A phenylalanine near the end of a helix is the landmark of this site on an FAD-dependent oxidoreductase from Lactobacillaceae. Beside the helix runs a β-strand whose edge is open for backbone pairing. All structures and binding outcomes here are computed, not measured.

Target sequence: MIKIGIHYDAHGIQVNDYLQTNIDHIYATGDVVAKSQPKITPVAIFESQYLAHQFTNETSEPINYPAIATTVFTMPRISQVGINIAAAKQDSRYTIENFDYTNDWYRQVGNDNAGSLILAFDEKNHLVGASEYSNDAVNTINGLVDMIELGVDHERVERLIYTFPSNQHSYFRKI

Starting binder, 65 residues: DDDDDDDVLLILFASSSDSDAAEYSKDIFANVLGSADKEIYVLVITDDKLSLYKVVDGELVLIAS

Computed backbone of the complex, before any changes:
Amino acid sequence: MIKIGIHYDAHGIQVNDYLQTNIDHIYATGDVVAKSQPKITPVAIFESQYLAHQFTNETSEPINYPAIATTVFTMPRISQVGINIAAAKQDSRYTIENFDYTNDWYRQVGNDNAGSLILAFDEKNHLVGASEYSNDAVNTINGLVDMIELGVDHERVERLIYTFPSNQHSYFRKI
Amino acid sequence: DDDDDDDVLLILFASSSDSDAAEYSKDIFANVLGSADKEIYVLVITDDKLSLYKVVDGELVLIAS
């Protein structure tokens, strides 16, 4: 690829919003692509599915990445989805809610109350981002992927009745 | 067209130890694009090798490694 003149930088192969390189008929997906999105398996699969839809003429639109959940498998886990929480804290268009698990009685009973959840809401009070550190962070954040991508608002949240007691019950009340 | 490979597609994959992404993506391309009028090549880049495949009749055929 280097010898055939494909444009690249320190972060990978440069592509346009259609995953096309500077050379006609050459496309790139996955970890080799210079992109801001995480270089993880589910994103590479999404990019491949997008190319398949483009090549079969099911779409003519540029790629539109959904909210992407990621985790770091430290102890405890650190997981996130949606807008960057640190950036959202600096932007008055967003409302930040913090849920400190230290005093959560259910997590205390299970001896697993280290951690916190941070939520970001837009001006229409839709959940747009989240970050959690805890041993259960992967499960928490996966549930919030659904809230974000399906556009679940406060009215719809009221219809969601989770098992009780549970981690989901305690944090979904914040939404 | 017959005298020109204008429709050749080369798709570059993840260079990581996560072979599941590479294999799943190859399956998508083989299954979806295997009967296309285009010649389709897939170059798979992993941590320690390059593998070039061609899509033939809905399957990936290894050409070079």

The minibinder's first strand pairs with target H25, Y27 and T29, while its first helix lies along the target helix from T41 to F55. Mutations always refer to the binder, and each candidate is built on and compared with the best design so far.

## Candidate 1

Y24L replaces a helix tyrosine that rests on target I45. The change is predicted to be neutral and is not kept. Leucine reaches the same isoleucine, so the aromatic ring seems dispensable.

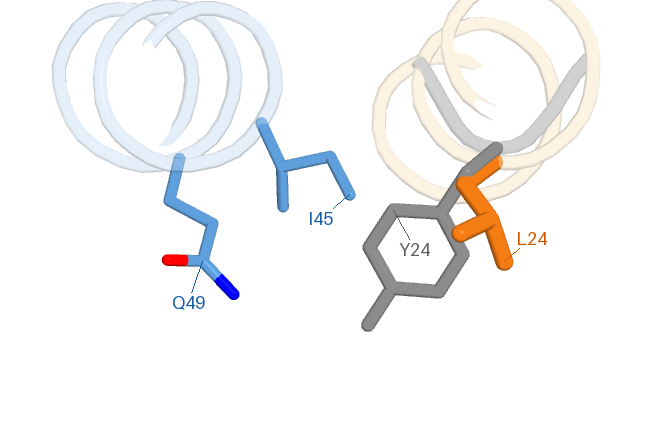
Y24L near target I45 and Q49, with the old side chain gray, the new one orange and target residues blue. Throughout, dashed lines are the polar contacts of just the one model drawn; some don't hold up in repeat predictions, and the text doesn't count them.

## Candidate 2

L12I, A14G and V32L come together. Binder L12 pairs with target Y27 and T29 and touches A28, A14 grazes target residues 29–32, and V32 meets target A52. The set is predicted to stabilize the complex and is carried forward.

I12 keeps the pairing and adds target M1, I13 and I26 to its contacts. G14 forms backbone hydrogen bonds with target T29 and D31, and L32 stays on A52. Fuller hydrophobic packing and longer strand pairing could both contribute.

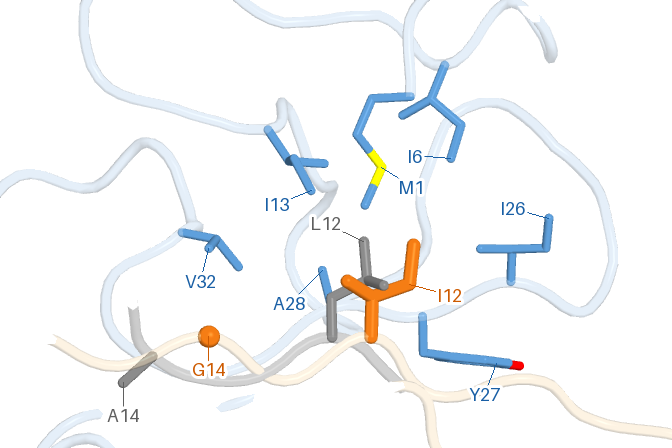
L12I and A14G among target I13, I26, Y27, A28 and V32.

## Candidate 3

L10F, F13Y and A21K alter residues touching target I26, T29 and A44, and T41, respectively. The modelled interaction gets weaker. F10 keeps the old contacts, Y13 adds target G30, and K21 forms a salt bridge with target D31. Burying polar groups may cost more than these gains repay, but no single mutation can be blamed.

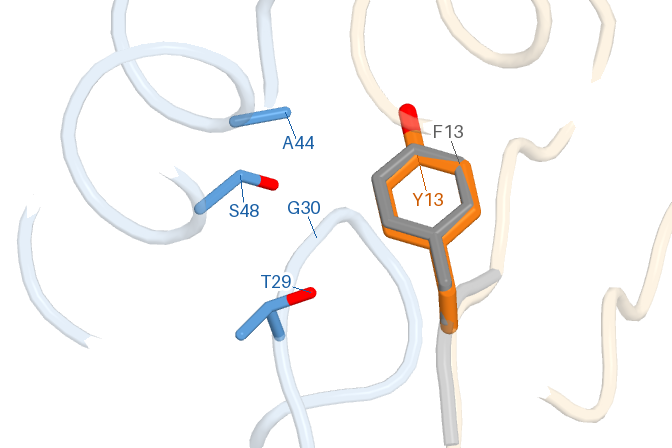
F13Y beside target T29, G30, A44 and S48.

## Candidate 4

F13R swaps out the ring lying against target T29 and A44. This is expected to hurt. Arginine only brushes target T29 and V32, suggesting that a flexible, charged side chain fills this space poorly.

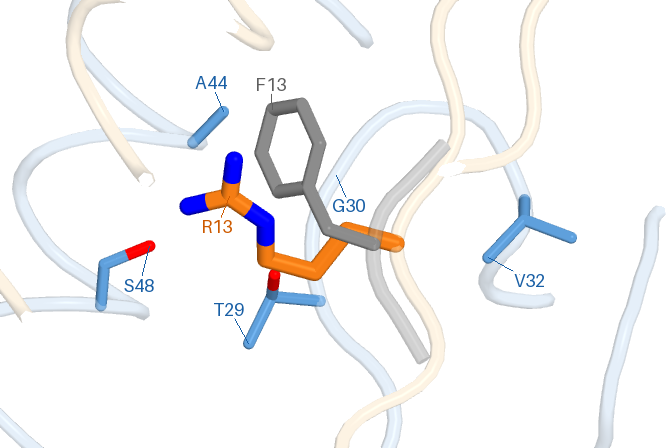
F13R with target T29, G30, V32, A44 and S48.

## Candidate 5

L9S, L10F and S15R change the strand where L9 touches target H25 and F55, L10 meets I26, and S15 skims D31. The candidate is predicted to bind more weakly. R15 gains a salt bridge to target D31 and a hydrogen bond to T41, but S9 no longer reaches H25. That loss may matter, as may the L10F shared with candidate 3.

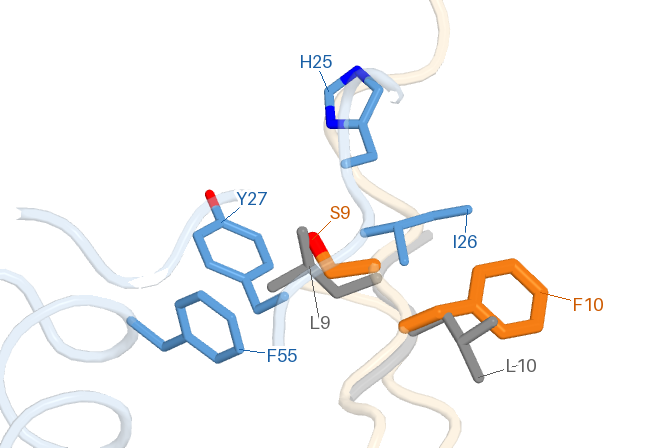
L10F and L9S next to target H25, I26, Y27 and F55.

## Candidate 6

S25V removes a helix serine's hydrogen bond to target S48. The mutation is predicted to be beneficial and joins the best design so far. Valine sits against target A44 and S48, while binder F13 gives up its contact with A44. A compact nonpolar group probably fills this gap between helices better than a hydroxyl.

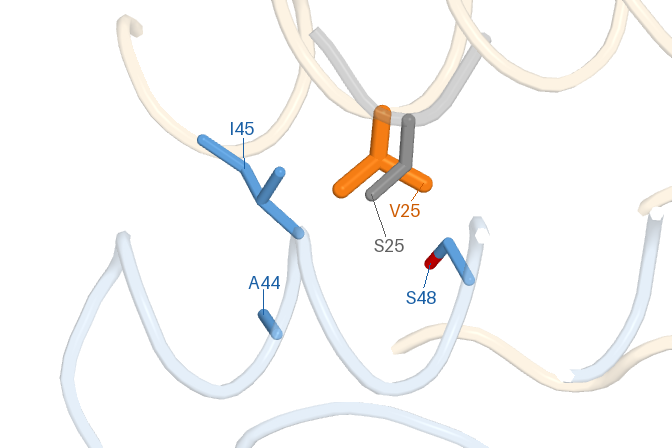
S25V facing target A44, I45 and S48.

## Candidate 7

V8L, G14H and A21H replace a valine grazing target H25, the glycine paired with T29 and D31, and an alanine on T41. Together they are predicted to destabilize the complex greatly.

H21 hydrogen-bonds to target T41, but H14 touches target V32 and loses the backbone pairing. Binder S16 also loses its bond to target D31. A side chain at 14 may pry this end of the strand away.

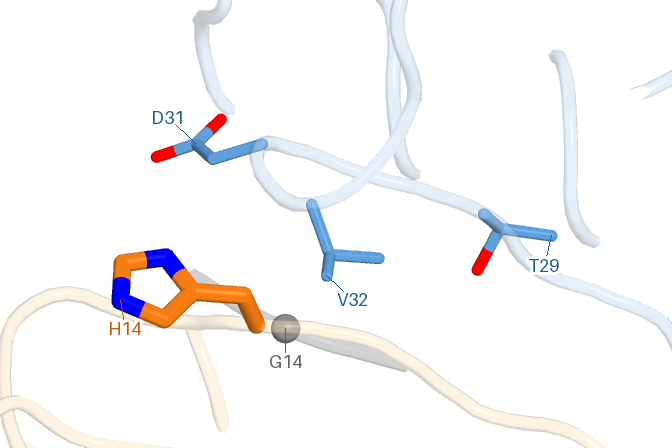
G14H near target T29, D31 and V32.

## Candidate 8

V8I, G14F and L33N again change the valine near target H25 and the paired glycine, along with a leucine on target A52 and F55. Binding is predicted to weaken. I8 reaches target Y27 and F55, but F14 trades its pairing for contact with A44, and N33 makes no lasting contact. Either loss could outweigh the new packing.

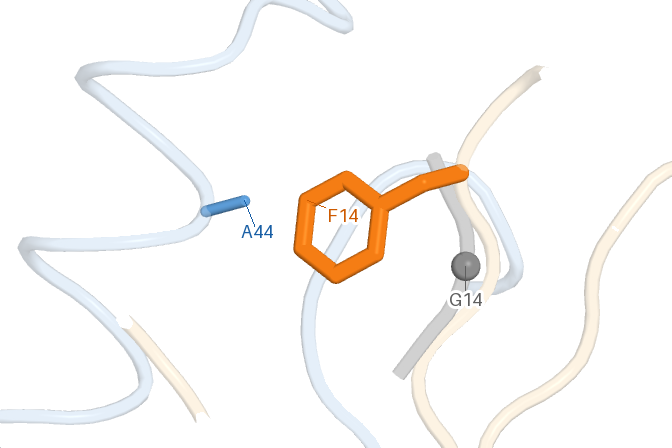
G14F and target A44, with the old binder laid onto the new pose.

## Candidate 9

A21E puts an acid in place of the alanine on target T41. The modelled interaction is about unchanged, and the mutation is set aside. Glutamate hydrogen-bonds to the side chain and backbone of target T41 and touches A44. Repulsion from nearby target D31 may cancel those gains.

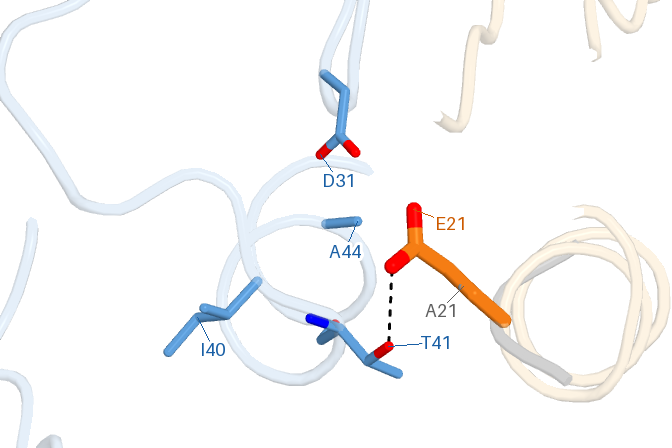
A21E among target D31, I40, T41 and A44.

## Candidate 10

I12Q, F13I and V25N affect the isoleucine on target M1, I13, I26 and A28, the ring on G30, and the valine on A44 and S48. The result is predicted to be strongly deleterious.

The binder shifts, leaving Q12 touching only target T29, I13 barely reaching target V32, and N25 without a stable partner. Making two nonpolar anchors polar is a plausible cause.

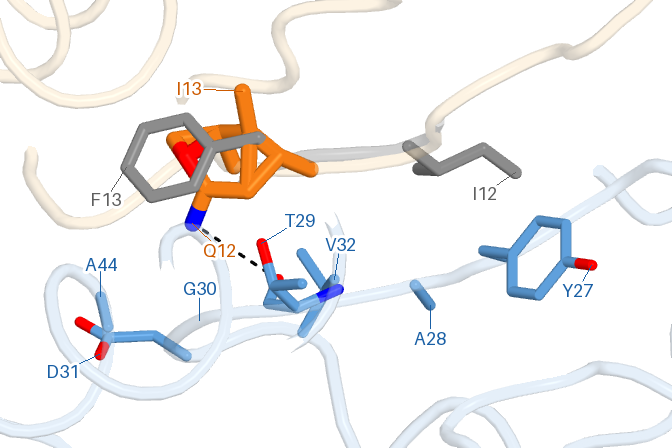
I12Q and F13I along target residues Y27 to V32.

## Candidate 11

L33F enlarges the leucine against target A52 and F55. This alone is expected to hurt badly. Phenylalanine touches the same residues, so the contacts do not explain the drop. The ring may be too bulky or rigid for the space.

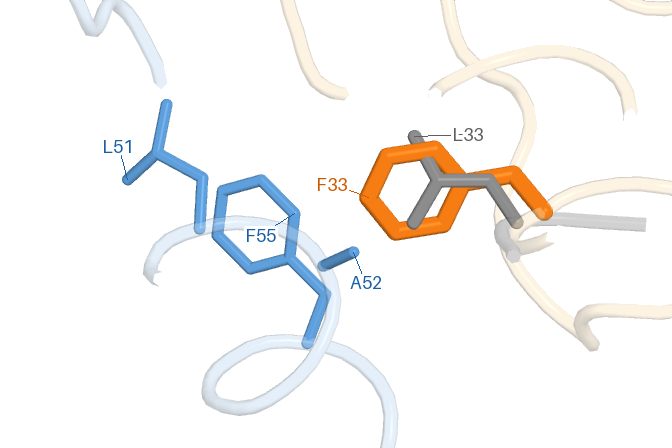
L33F beside target L51, A52 and F55.

## Candidate 12

F13L, D18E and L33M change the ring on target G30, a loop residue with no lasting contact, and the leucine on target A52 and F55. The modelled interaction gets much weaker.

L13 moves to target D31 and V32, E18 stays unengaged, and M33 loses A52. Binder G14 and S16 both lose backbone bonds to target D31, suggesting that the strand's end is disturbed.

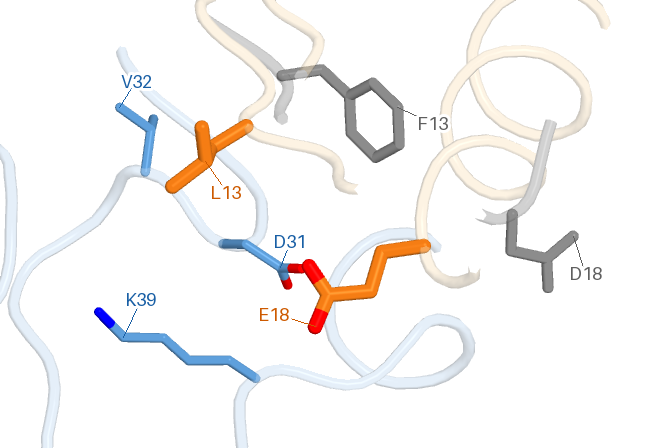
F13L and D18E with target D31, V32 and K39, the old binder laid onto the new pose.

## Candidate 13

L10Q, I11L and S15A alter strand residues that meet target I26, L51 and F55, and, faintly, D31. The combination is predicted to destabilize the complex. Q10 keeps its backbone pairing and A15 still skims D31, but L11 exchanges target L51 for Y27. Binder L9 loses target H25, and S16 its backbone bond to D31. Small packing changes may be spreading along the strand.

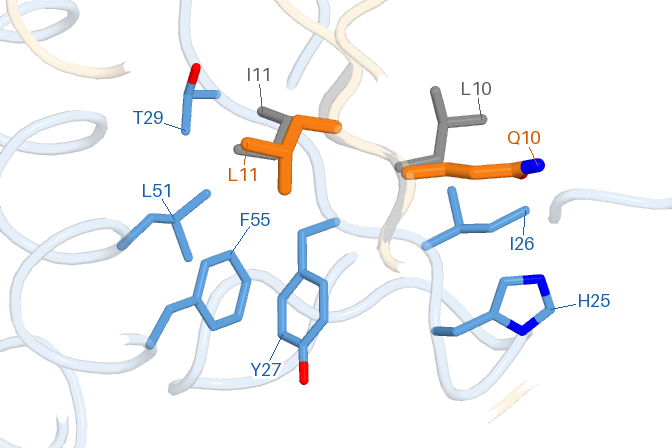
L10Q and I11L near target H25, I26, Y27, L51 and F55.

## Candidate 14

G14A adds a methyl group to the glycine paired with target T29 and D31. The design is predicted to bind more weakly. Alanine touches target V32 and keeps the bond to D31 but loses the one to T29. As with histidine and phenylalanine, a side chain here appears to obstruct close pairing.

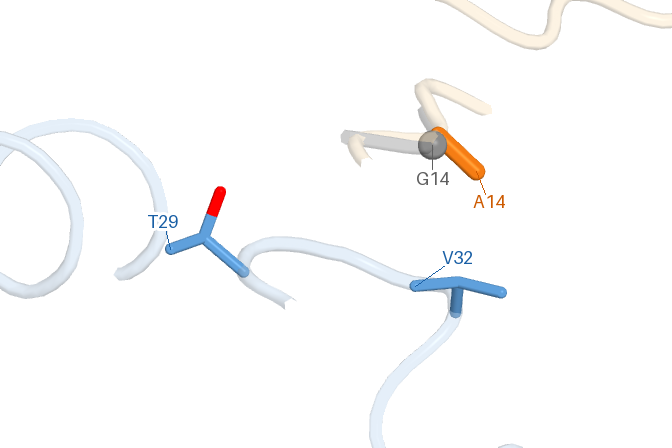
G14A next to target T29 and V32.

## Candidate 15

D7A removes a charge from the acidic N-terminal stretch, at a position with no persistent target contact. It is predicted to be deleterious. Alanine only grazes target H25, and the contacts offer no clear explanation.

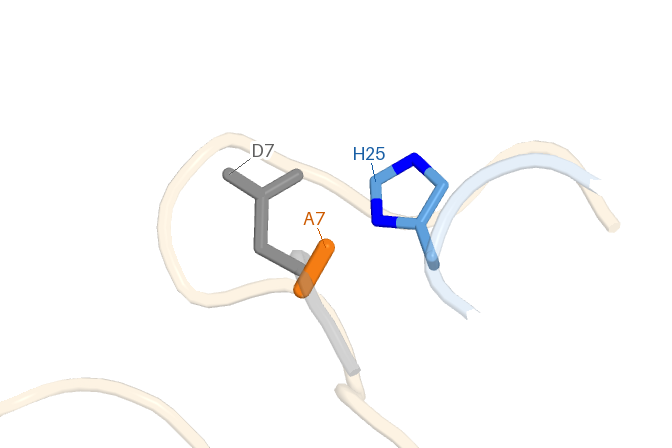
D7A near target H25.

## Candidate 16

L10V, V25L and L32F change residues on target I26, A44 and S48, and A52, respectively. The candidate is predicted to bind far more weakly.

V10 keeps its contacts, but L25 barely reaches target S48 and F32 moves to T56. Binder A21 loses target T41, and F29 loses S48. The larger side chains may hold the helices apart.

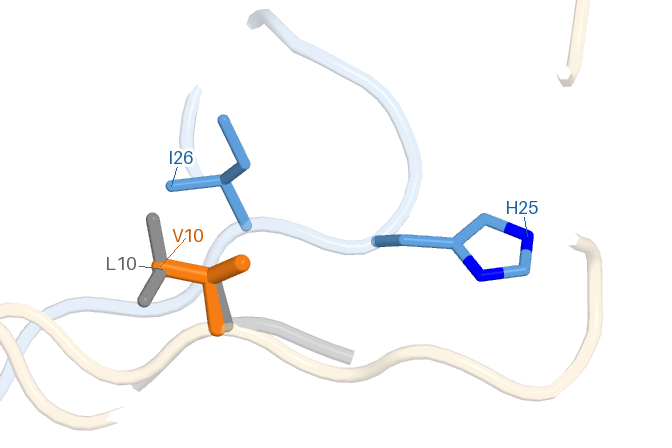
L10V beside target H25 and I26.

## Candidate 17

D6E, L9R and A21E replace an unengaged aspartate, the leucine on target H25 and F55, and the alanine on T41. The modelled interaction gets stronger, and all three are kept.

E6 remains free, R9 spans target H25, Y27 and F55, and E21 bonds to T41 as before. Binder K38 and I40 now touch target F55, with K38 also hydrogen-bonding to its backbone. Since A21E alone was neutral, arginine lying across the aromatic rings is a plausible contributor, though it is not tested alone.

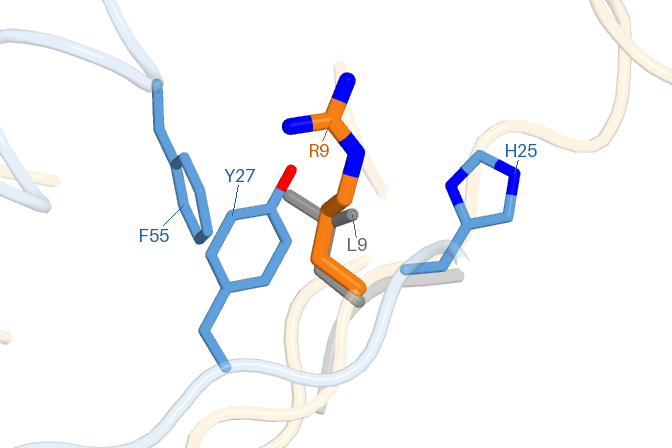
L9R with target H25, Y27 and F55.

## Candidate 18

V8I, R9Q and I12A alter the valine skimming target H25, the arginine across the rings, and the isoleucine on target I13, I26 and A28. They are predicted to destabilize the complex severely.

I8 and Q9 hydrogen-bond to target H25, but Q9 misses Y27, and binder K38 loses its bond to F55. A12 keeps its pairing yet loses target I13 and I26. The new hydrogen bonds apparently cannot replace the lost packing.

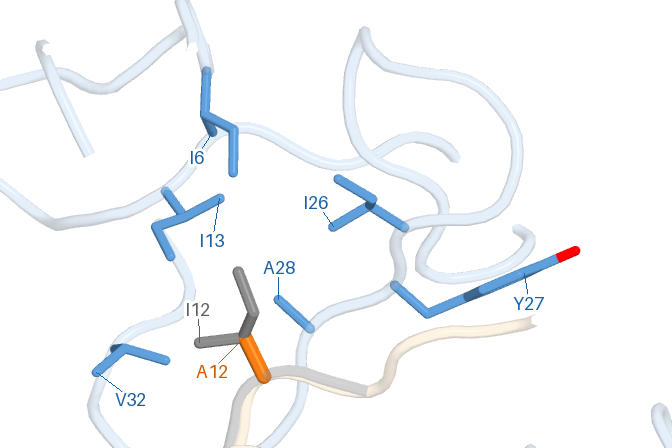
I12A among target I6, I13, I26, Y27, A28 and V32.

## The resulting design

Candidate 17 is the best overall, carrying D6E, L9R, L12I, A14G, A21E, S25V and V32L. Its interface is modelled with confidence, and it is predicted to bind far more tightly than the starting binder.

Final sequence: DDDDDEDVRLIIFGSSSDSDEAEYVKDIFANLLGSADKEIYVLVITDDKLSLYKVVDGELVLIAS

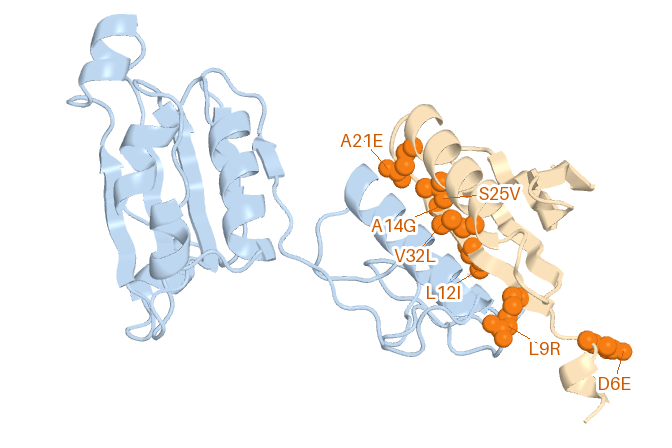
The final complex, with the target pale blue, the binder pale orange and side chains that differ from the start as orange spheres.

## What this target wants

The predictions favor a strand paired with the target from H25 to D31 through binder positions 10, 12 and 14. Glycine is preferred at 14, where even alanine costs pairing. Isoleucine at 12 covers the hydrophobic patch of target I13, I26 and A28, and phenylalanine at 13 fares better than arginine. Arginine at 9 and isoleucine at 11 flank target F55, though both are judged only within combinations.

On the binder helix, the predictions favor modest aliphatic side chains: valine at 25 against target A44, and leucines at 32 and 33 around A52 and F55. Position 24 accepts tyrosine or leucine, and 21 accepts alanine or glutamate.

They argue against phenylalanine at 33 and alanine in place of D7 and, less directly, against polar residues at 12 or extra bulk at 25 and 32. Salt bridges to target D31 appear only in candidates predicted to bind more weakly, so they are a poor reason to give up close packing or backbone pairing.